# A nanobody against an Xre/MbcA/ParS-like antitoxin

The target is an antitoxin Xre/MbcA/ParS-like toxin-binding domain-containing protein from Pseudomonadota. The site is mostly helical, with aromatic and aliphatic side chains lying among charged ones.

Target sequence: MTHAQLAQSKVVSGFVDSLQEPRTPYISPKRLSQALGVKVANLAQLTGVHRNTLRNPSSERLQGRMREMVKVISAATELTGDVDKAIYWYRNEPIADYGHRTAAELVAGGQVEAVLAFIRDLENGARG

Starting nanobody (VHH): QLQLVESGGGLVQPGGSLRLSCEASGFTVSNSSMGWYRQAPGKQRELVAFIIPEGSTGYADSVKGRFTISRDNAKNTVYLQMNSLRPEDTAIYYCAKSERVLLVKLESGYKYWGKGTPVTVSS

Here is the predicted structure of the unmutated complex.
């Protein structure tokens, strides 16, 4: 593992750590929404859960969806070297291969593995 | 159809300044990730600076604090302001358009390139 890879690993682990609820292993919906630049109520759309699910921040359905979002953003951060640029990409850049939908739209629609595969293909093949 | 045309290169003394311009046609600069690369004789091409559509930037360590990438969306132009120039900055400077934000730090992610503008830093 190179010094650059260690620095990127610290960036990703710092991001992930910043999202955890105090004294629990759970992702904080408030902290994740703040990192994404959205209101907590808007997490329902981004996670693809019903808004009633947001009433229980520790629910496995919500937590599972937030973990998927964080996994995608973390994988993107390893390429950009910066969490903020990865979040910009996640929310804003259309992916031509998937009908010009953003990573956020694909993840909300349950297509997390498609997005992760896309990121892996970019890392391995440098296909633009 | 897509074109990038660099200008502003030339001969300059150490400690001097130059501003490079990159006029784009066939696409909108503000919707694109753009980079400046340089290649010295006999060396690999290296990323100098980049800007993503959101407006945030990145720089090679060797130029941080001396070079500034910017853009003028009304003129569809990207700039590289180069201050405190050193002989090591002597190179051909290329403007390039990245296909994706995720690949902005990888040369293979830049599909469209200008022909380059030469910069010589010498007494």
């Amino acid at each position: 593992m190179t010094h650059a890879q260690l620095a990127q690993s610290k960036v990703v682990s710092g991001f992930v750590d910043s999202l955890q609820e105090p004294r629990t292993p759970y992702i904080s919906p408030k902290r994740l929404s703040q990192a994404l630049g959205v209101k907590v109520a808007n997490l329902a759309q981004l996670t693809g859960v019903h808004r009633n699910t947001l009433r229980n921040p520790s629910s496995e359905r919500l937590q599972g969806r937030m973990r998927e979002m964080v996994k995608v953003i973390s994988a993107a951060t390893e390429l950009t070297g910066d969490v903020d640029k990865a979040i910009y990409w996640y929310r804003n850049e259309p992916i031509a291969d998937y009908g010009h939908r953003t990573a956020a739209e694909l993840v909300a629609g349950g297509q997390v593995e498609a997005v992760l595969a896309f990121i892996r293909d970019l890392e391995n093949g440098a296909r633009g | 159809q897509l074109q990038l045309v660099e200008s502003g290169g030339g001969l300059v003394q150490p400690g001097g300044s130059l501003r490079l311009s990159c006029e784009a046609s066939g696409f909108t600069v503000s919707n694109s990730s753009m980079g400046w690369y340089r290649q010295a004789p006999g060396k690999q091409r290296e990323l100098v600076a980049f800007i993503i559509p959101e407006g945030s930037t990145g720089y090679a360590d060797s130029v941080k604090g001396r070079f500034t990438i910017s853009r003028d969306n009304a003129k569809n132009t990207v700039y590289l302001q180069m201050n405190s120039l050193r002989p090591e900055d002597t190179a051909i400077y290329y403007c390039a358009k990245s296909e994706r934000v995720l690949l902005v730090k990888l040369e293979s992610g830049y599909k469209y390139w200008g022909k380059g503008t030469p910069v010589t830093v010498s007494s």

Numbering runs sequentially along each chain, without an antibody scheme. Initially, the nanobody's CDR2 rests against target K85 and Y88, while CDR3 covers a patch that includes target W89, E93 and L122. All structures and binding outcomes here are computer predictions, with nothing measured experimentally.

## L to A at position 102

Changing L to A at position 102, in CDR3, gives a far poorer predicted binder than the start. The leucine sits against target A76, L79, W89 and L122, whereas the alanine design cannot be placed reliably. A methyl group probably leaves too much of this hydrophobic patch uncovered.

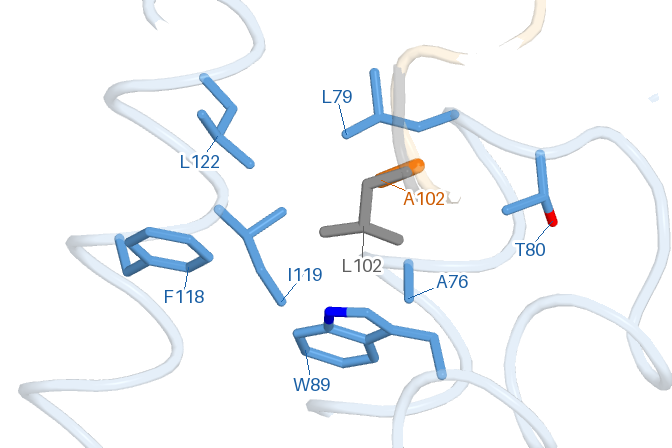
L (gray) to A (orange) at position 102, overlaid on the earlier pose, with target A76, L79, W89 and L122 in blue. Only one of the repeated predictions is pictured each time, with dashes for its possible hydrogen bonds; a bond that most other predictions lack is treated as absent in the text.

## L to W at position 102

Substituting L to W at position 102 is predicted to be very damaging. No convincing complex emerges. Tryptophan offers ample hydrophobic surface, but its broad, rigid rings may not fit between target W89 and L122.

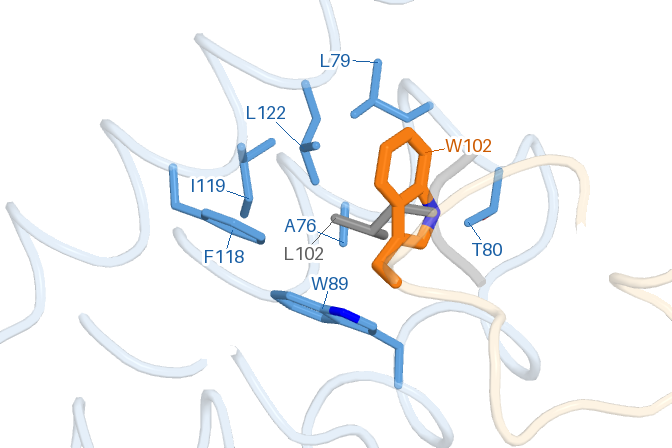
L to W at position 102, with target A76, W89 and L122.

## L to V at position 102

With L to V at position 102, the design is a much poorer predicted binder. Its placement is uncertain. Valine keeps the aliphatic chemistry but is shorter and branches earlier, suggesting that leucine's reach and shape matter.

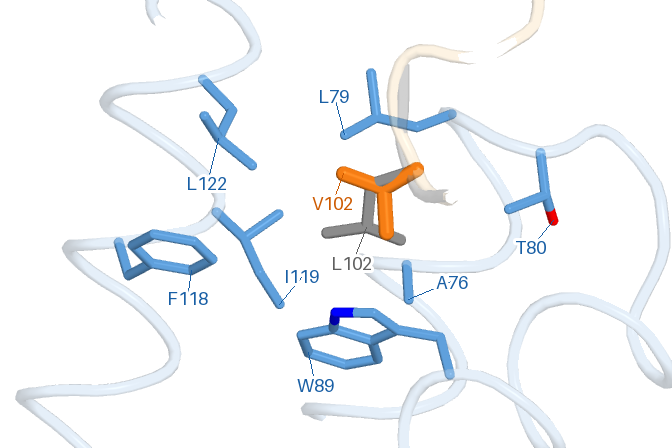
L to V at position 102, overlaid on the earlier pose, with target A76, W89 and L122.

## P to V at position 53

In CDR2, P to V at position 53 is predicted to be severely damaging. Proline lies against target Y88, and valine leaves no dependable binding geometry. The ring may both complement the tyrosine and hold the loop in shape.

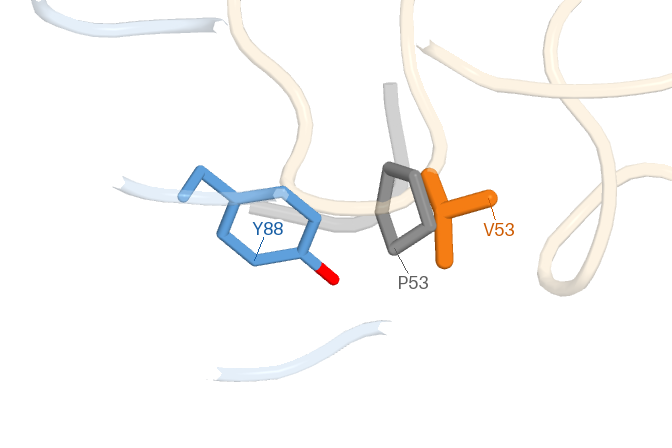
P to V at position 53, beside target Y88.

## S to I at position 33

The CDR1 substitution S to I at position 33 is predicted to be advantageous and enters the working design. Serine has no consistent target contact, and isoleucine only grazes target E93. However, binder V101 now meets target K85, and binder K105 meets target T80. The benefit may be indirect, with the larger hydrophobic side chain supporting CDR3.

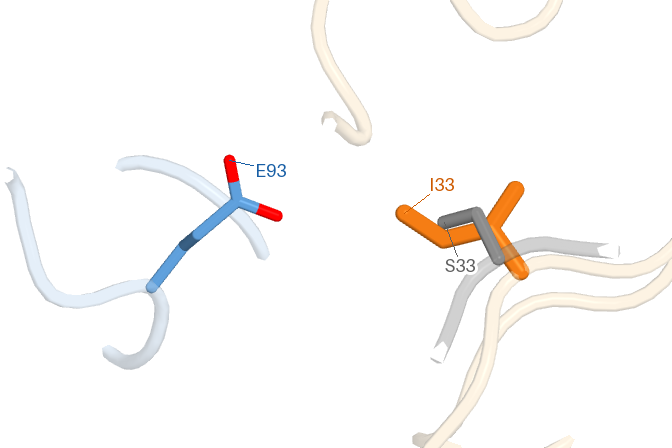
S to I at position 33, beside target E93.

## E to F at position 54

Changing E to F at position 54, in CDR2, yields a far poorer predicted binder than the working design. Glutamate rests against target Y88. Although phenylalanine could in principle stack there, the model finds no reliable arrangement, so this position may prefer a smaller or polar group.

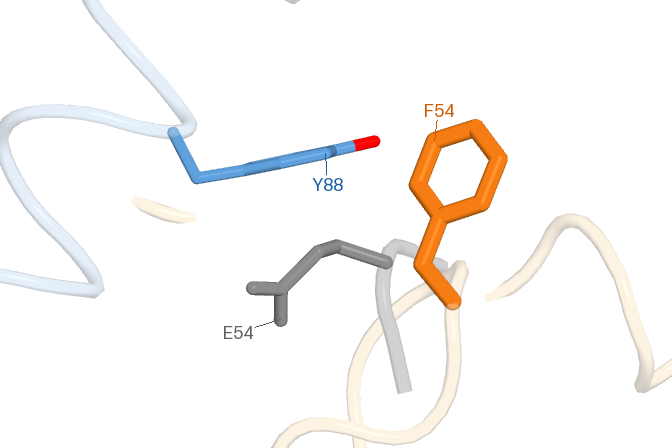
E to F at position 54, beside target Y88.

## T to Y at position 57

The design with T to Y at position 57, in CDR2, is a poorer predicted binder. Both residues hydrogen-bond to target K85 through their own backbone, so the contacts do not explain the decline.

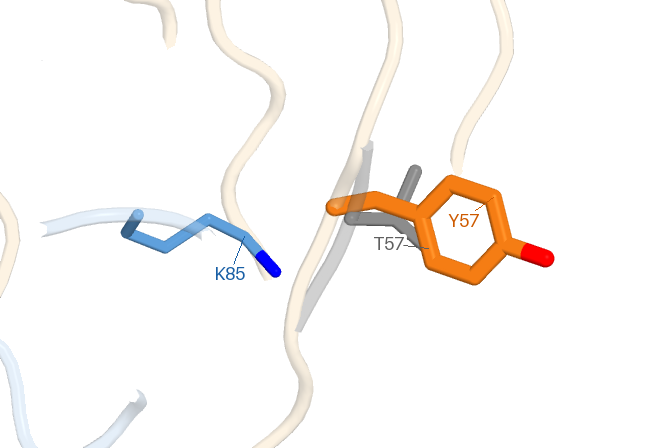
T to Y at position 57, beside target K85.

## S to L at position 108

In CDR3, S to L at position 108 is predicted to be highly damaging. Serine hydrogen-bonds to the backbone of target A126, while the leucine design has no well-defined placement. Losing the hydroxyl and adding bulk could both contribute.

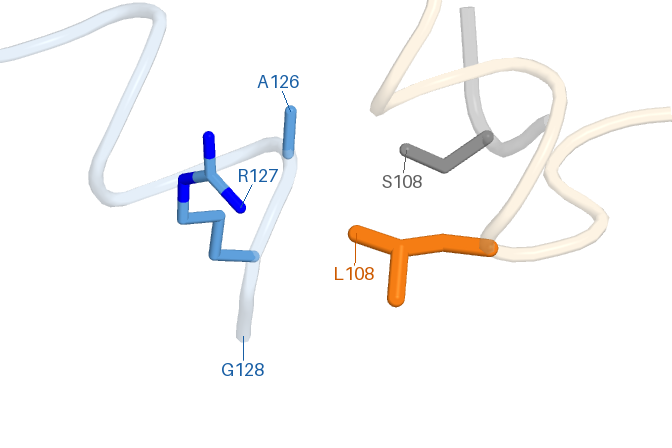
S to L at position 108, overlaid on the earlier pose, with target A126, R127 and G128.

## K to R at position 105

Substituting K to R at position 105, in CDR3, gives a better predicted binder, which becomes the working design. Lysine simply leans on target T80. Arginine keeps that contact, hydrogen-bonds to the T80 backbone and forms a salt bridge with target D82. Its guanidinium group can engage several acceptors at once, which apparently outweighs binder L102 losing contact with target L79.

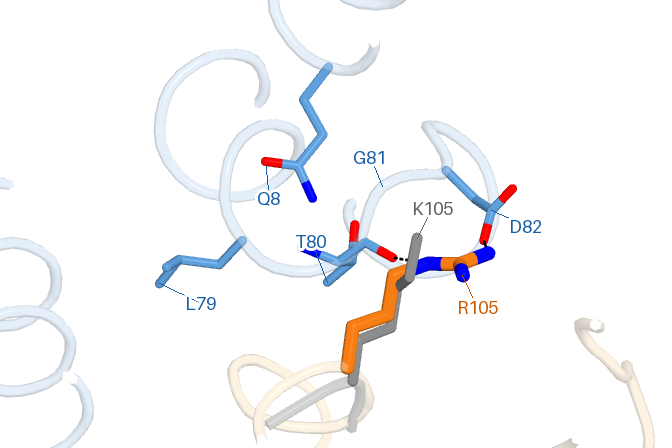
K to R at position 105, with target T80, G81 and D82.

## R to Q at position 100

The CDR3 substitution R to Q at position 100 is predicted to be tolerated, with essentially no change. Either side chain lies against target L122, and binder L102 regains target L79. The starting salt bridge from R100 to target D97 is already absent from the working design, which may be why the charge seems dispensable. Arginine stays.

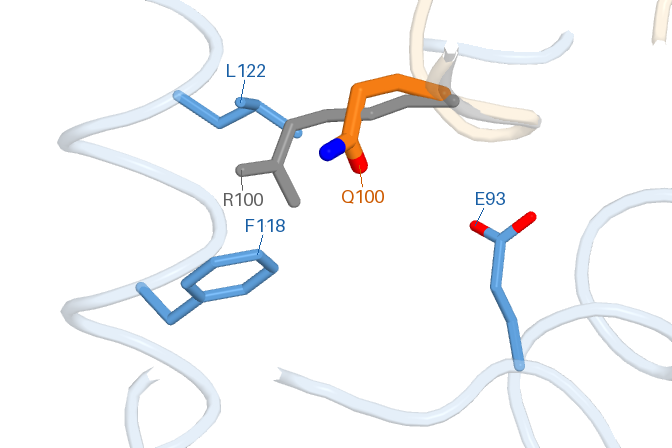
R to Q at position 100, with target E93, F118 and L122.

## S to Q at position 56

With S to Q at position 56, in CDR2, the design is a poorer predicted binder. Serine brushes target D84 and K85, whereas glutamine settles against D84 alone. That closer contact may not repay the cost of ordering a longer, flexible side chain.

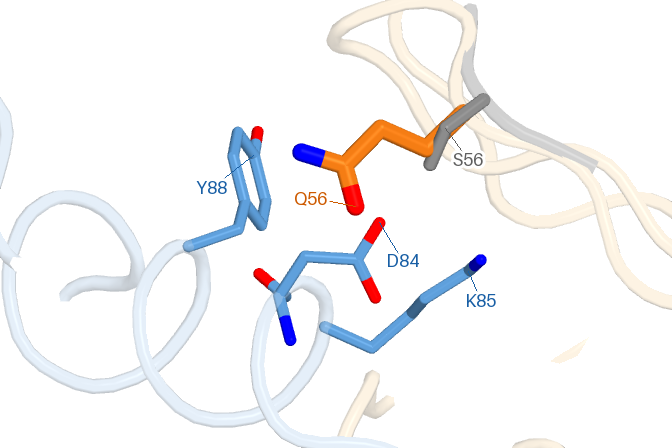
S to Q at position 56, with target D84, K85 and Y88.

## V to F at position 101

Changing V to F at position 101, in CDR3, is predicted to be very damaging. Both residues touch target K85, Y88, W89 and E93, and binder L102 recovers target L79. However, the hydrogen bond from the backbone at 101 to target E93 disappears, perhaps because the ring pushes the main chain out of position.

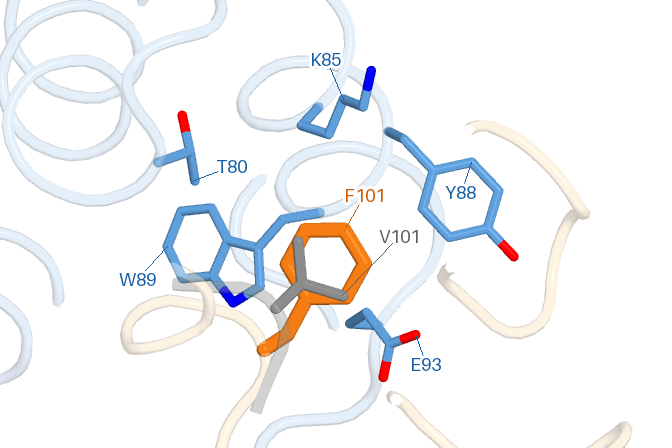
V to F at position 101, with target K85, Y88, W89 and E93.

## L to A at position 103

The design carrying L to A at position 103, in CDR3, is a much poorer predicted binder. Leucine covers target L122 and A126, while alanine only skims G128. Binder V101 loses target K85, R105 loses its salt bridge, and S108 loses its hydrogen bond. Contacts gained by binder R100 (with target D97 and F118) and L102 (with target L79) do not compensate. Leucine probably helps seat the whole loop.

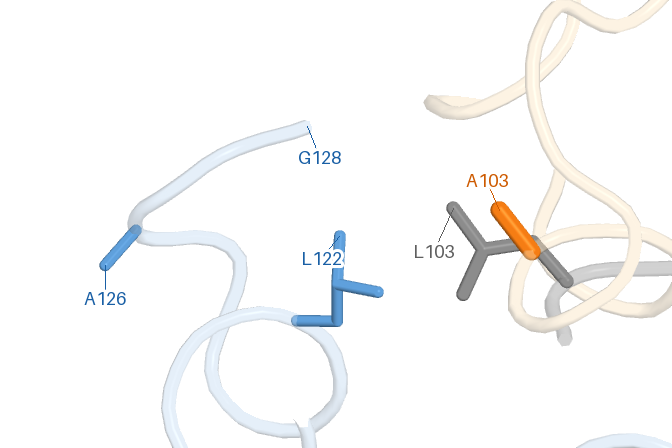
L to A at position 103, with target L122, A126 and G128.

## E to D at position 54

In CDR2, E to D at position 54 is predicted to be advantageous and joins the working design. Aspartate keeps the contact with target Y88, and binder S56 now rests more fully against target K85. The shorter side chain may let the loop sit closer while preserving the charge that phenylalanine removes.

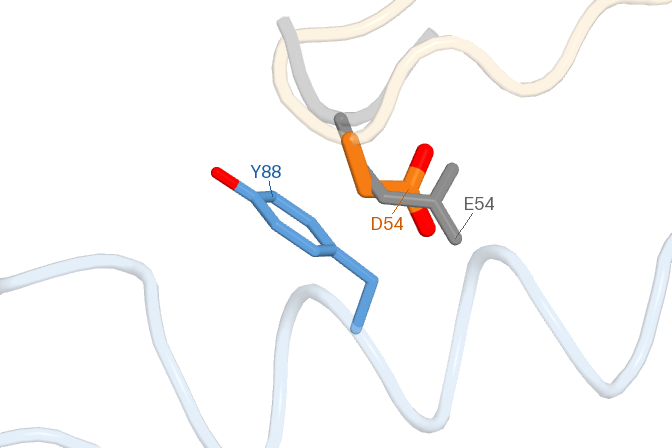
E to D at position 54, beside target Y88.

## L to F at position 102

Substituting L to F at position 102 makes a far poorer predicted binder. Leucine's contacts with target A76, W89 and L122 give way to an uncertain complex. Together with alanine, valine and tryptophan, this suggests that the patch selects for shape as well as hydrophobicity.

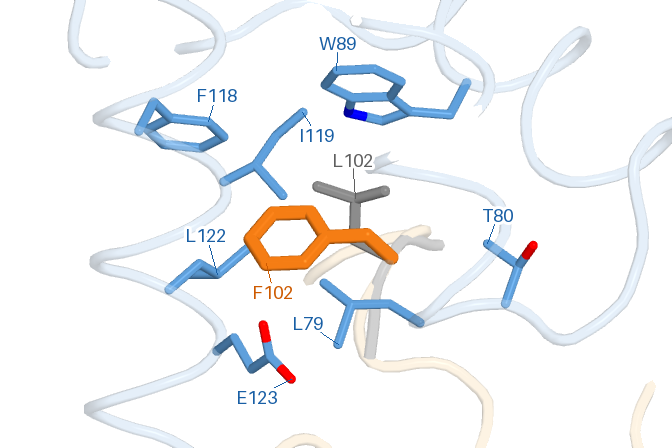
L to F at position 102, overlaid on the earlier pose, with target W89, F118 and L122.

## R to G at position 105

The substitution R to G at position 105 is predicted to be severely damaging. Glycine has no side chain to engage target T80 and D82, and the nanobody has no trustworthy placement. Extra backbone freedom may also loosen CDR3.

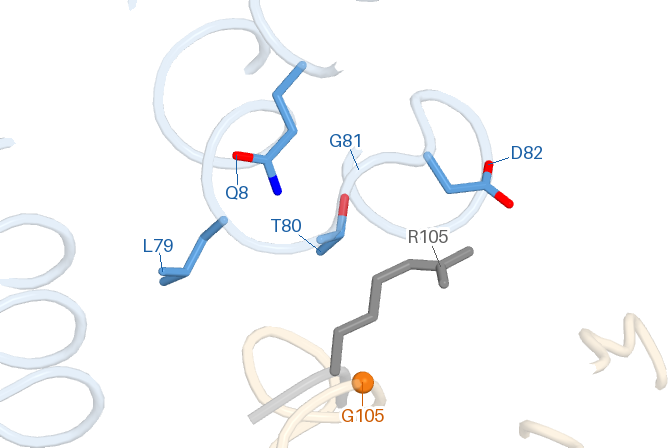
R to G at position 105, with target T80, G81 and D82.

## I to T at position 52

With I to T at position 52, in CDR2, the design is a much poorer predicted binder. Isoleucine spans target K85 and Y88, whereas threonine yields no clear binding mode. A smaller, polar side chain is presumably a worse partner for the lysine's aliphatic stem and the tyrosine ring.

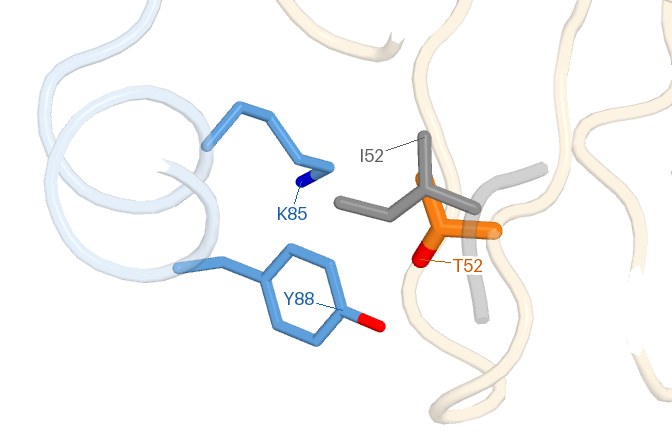
I to T at position 52, with target K85 and Y88.

## The final design and what the target wants

The best design combines S to I at position 33, E to D at position 54 and K to R at position 105. It is a far better predicted binder than the start, with a confidently modelled interface.

Final sequence: QLQLVESGGGLVQPGGSLRLSCEASGFTVSNSIMGWYRQAPGKQRELVAFIIPDGSTGYADSVKGRFTISRDNAKNTVYLQMNSLRPEDTAIYYCAKSERVLLVRLESGYKYWGKGTPVTVSS

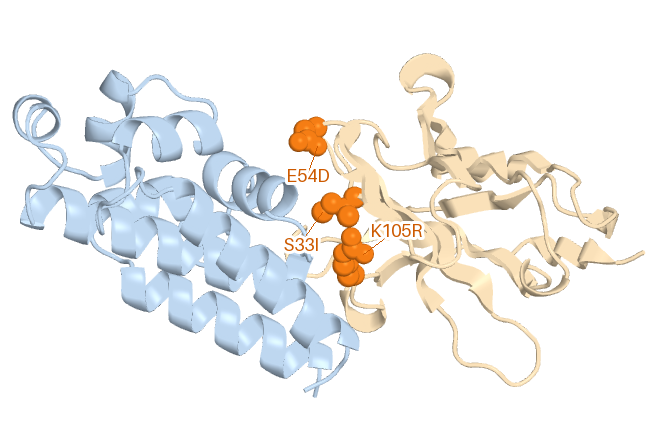
The final complex, with the target pale blue, the nanobody pale orange and side chains that differ from the start as orange spheres.

The predictions favor an aliphatic CDR3 core: valine at 101, with its backbone bonded to target E93, leucine at 102 against target A76, W89 and L122, and leucine at 103 over target L122 and A126. Around it, they favor arginine at 105 for target T80 and D82, and serine at 108 for the target A126 backbone. Position 100 accepts arginine or glutamine.

Against target K85 and Y88, the preferred CDR2 has isoleucine at 52, proline at 53, a short acidic residue at 54 and small polar residues at 56 and 57. In CDR1, isoleucine at 33 is favored despite little direct contact.

The predictions argue against trimming positions 52, 102, 103 or 105, swapping the proline for valine, enlarging 56 or 108, and putting aromatic rings at 54, 57, 101 or 102.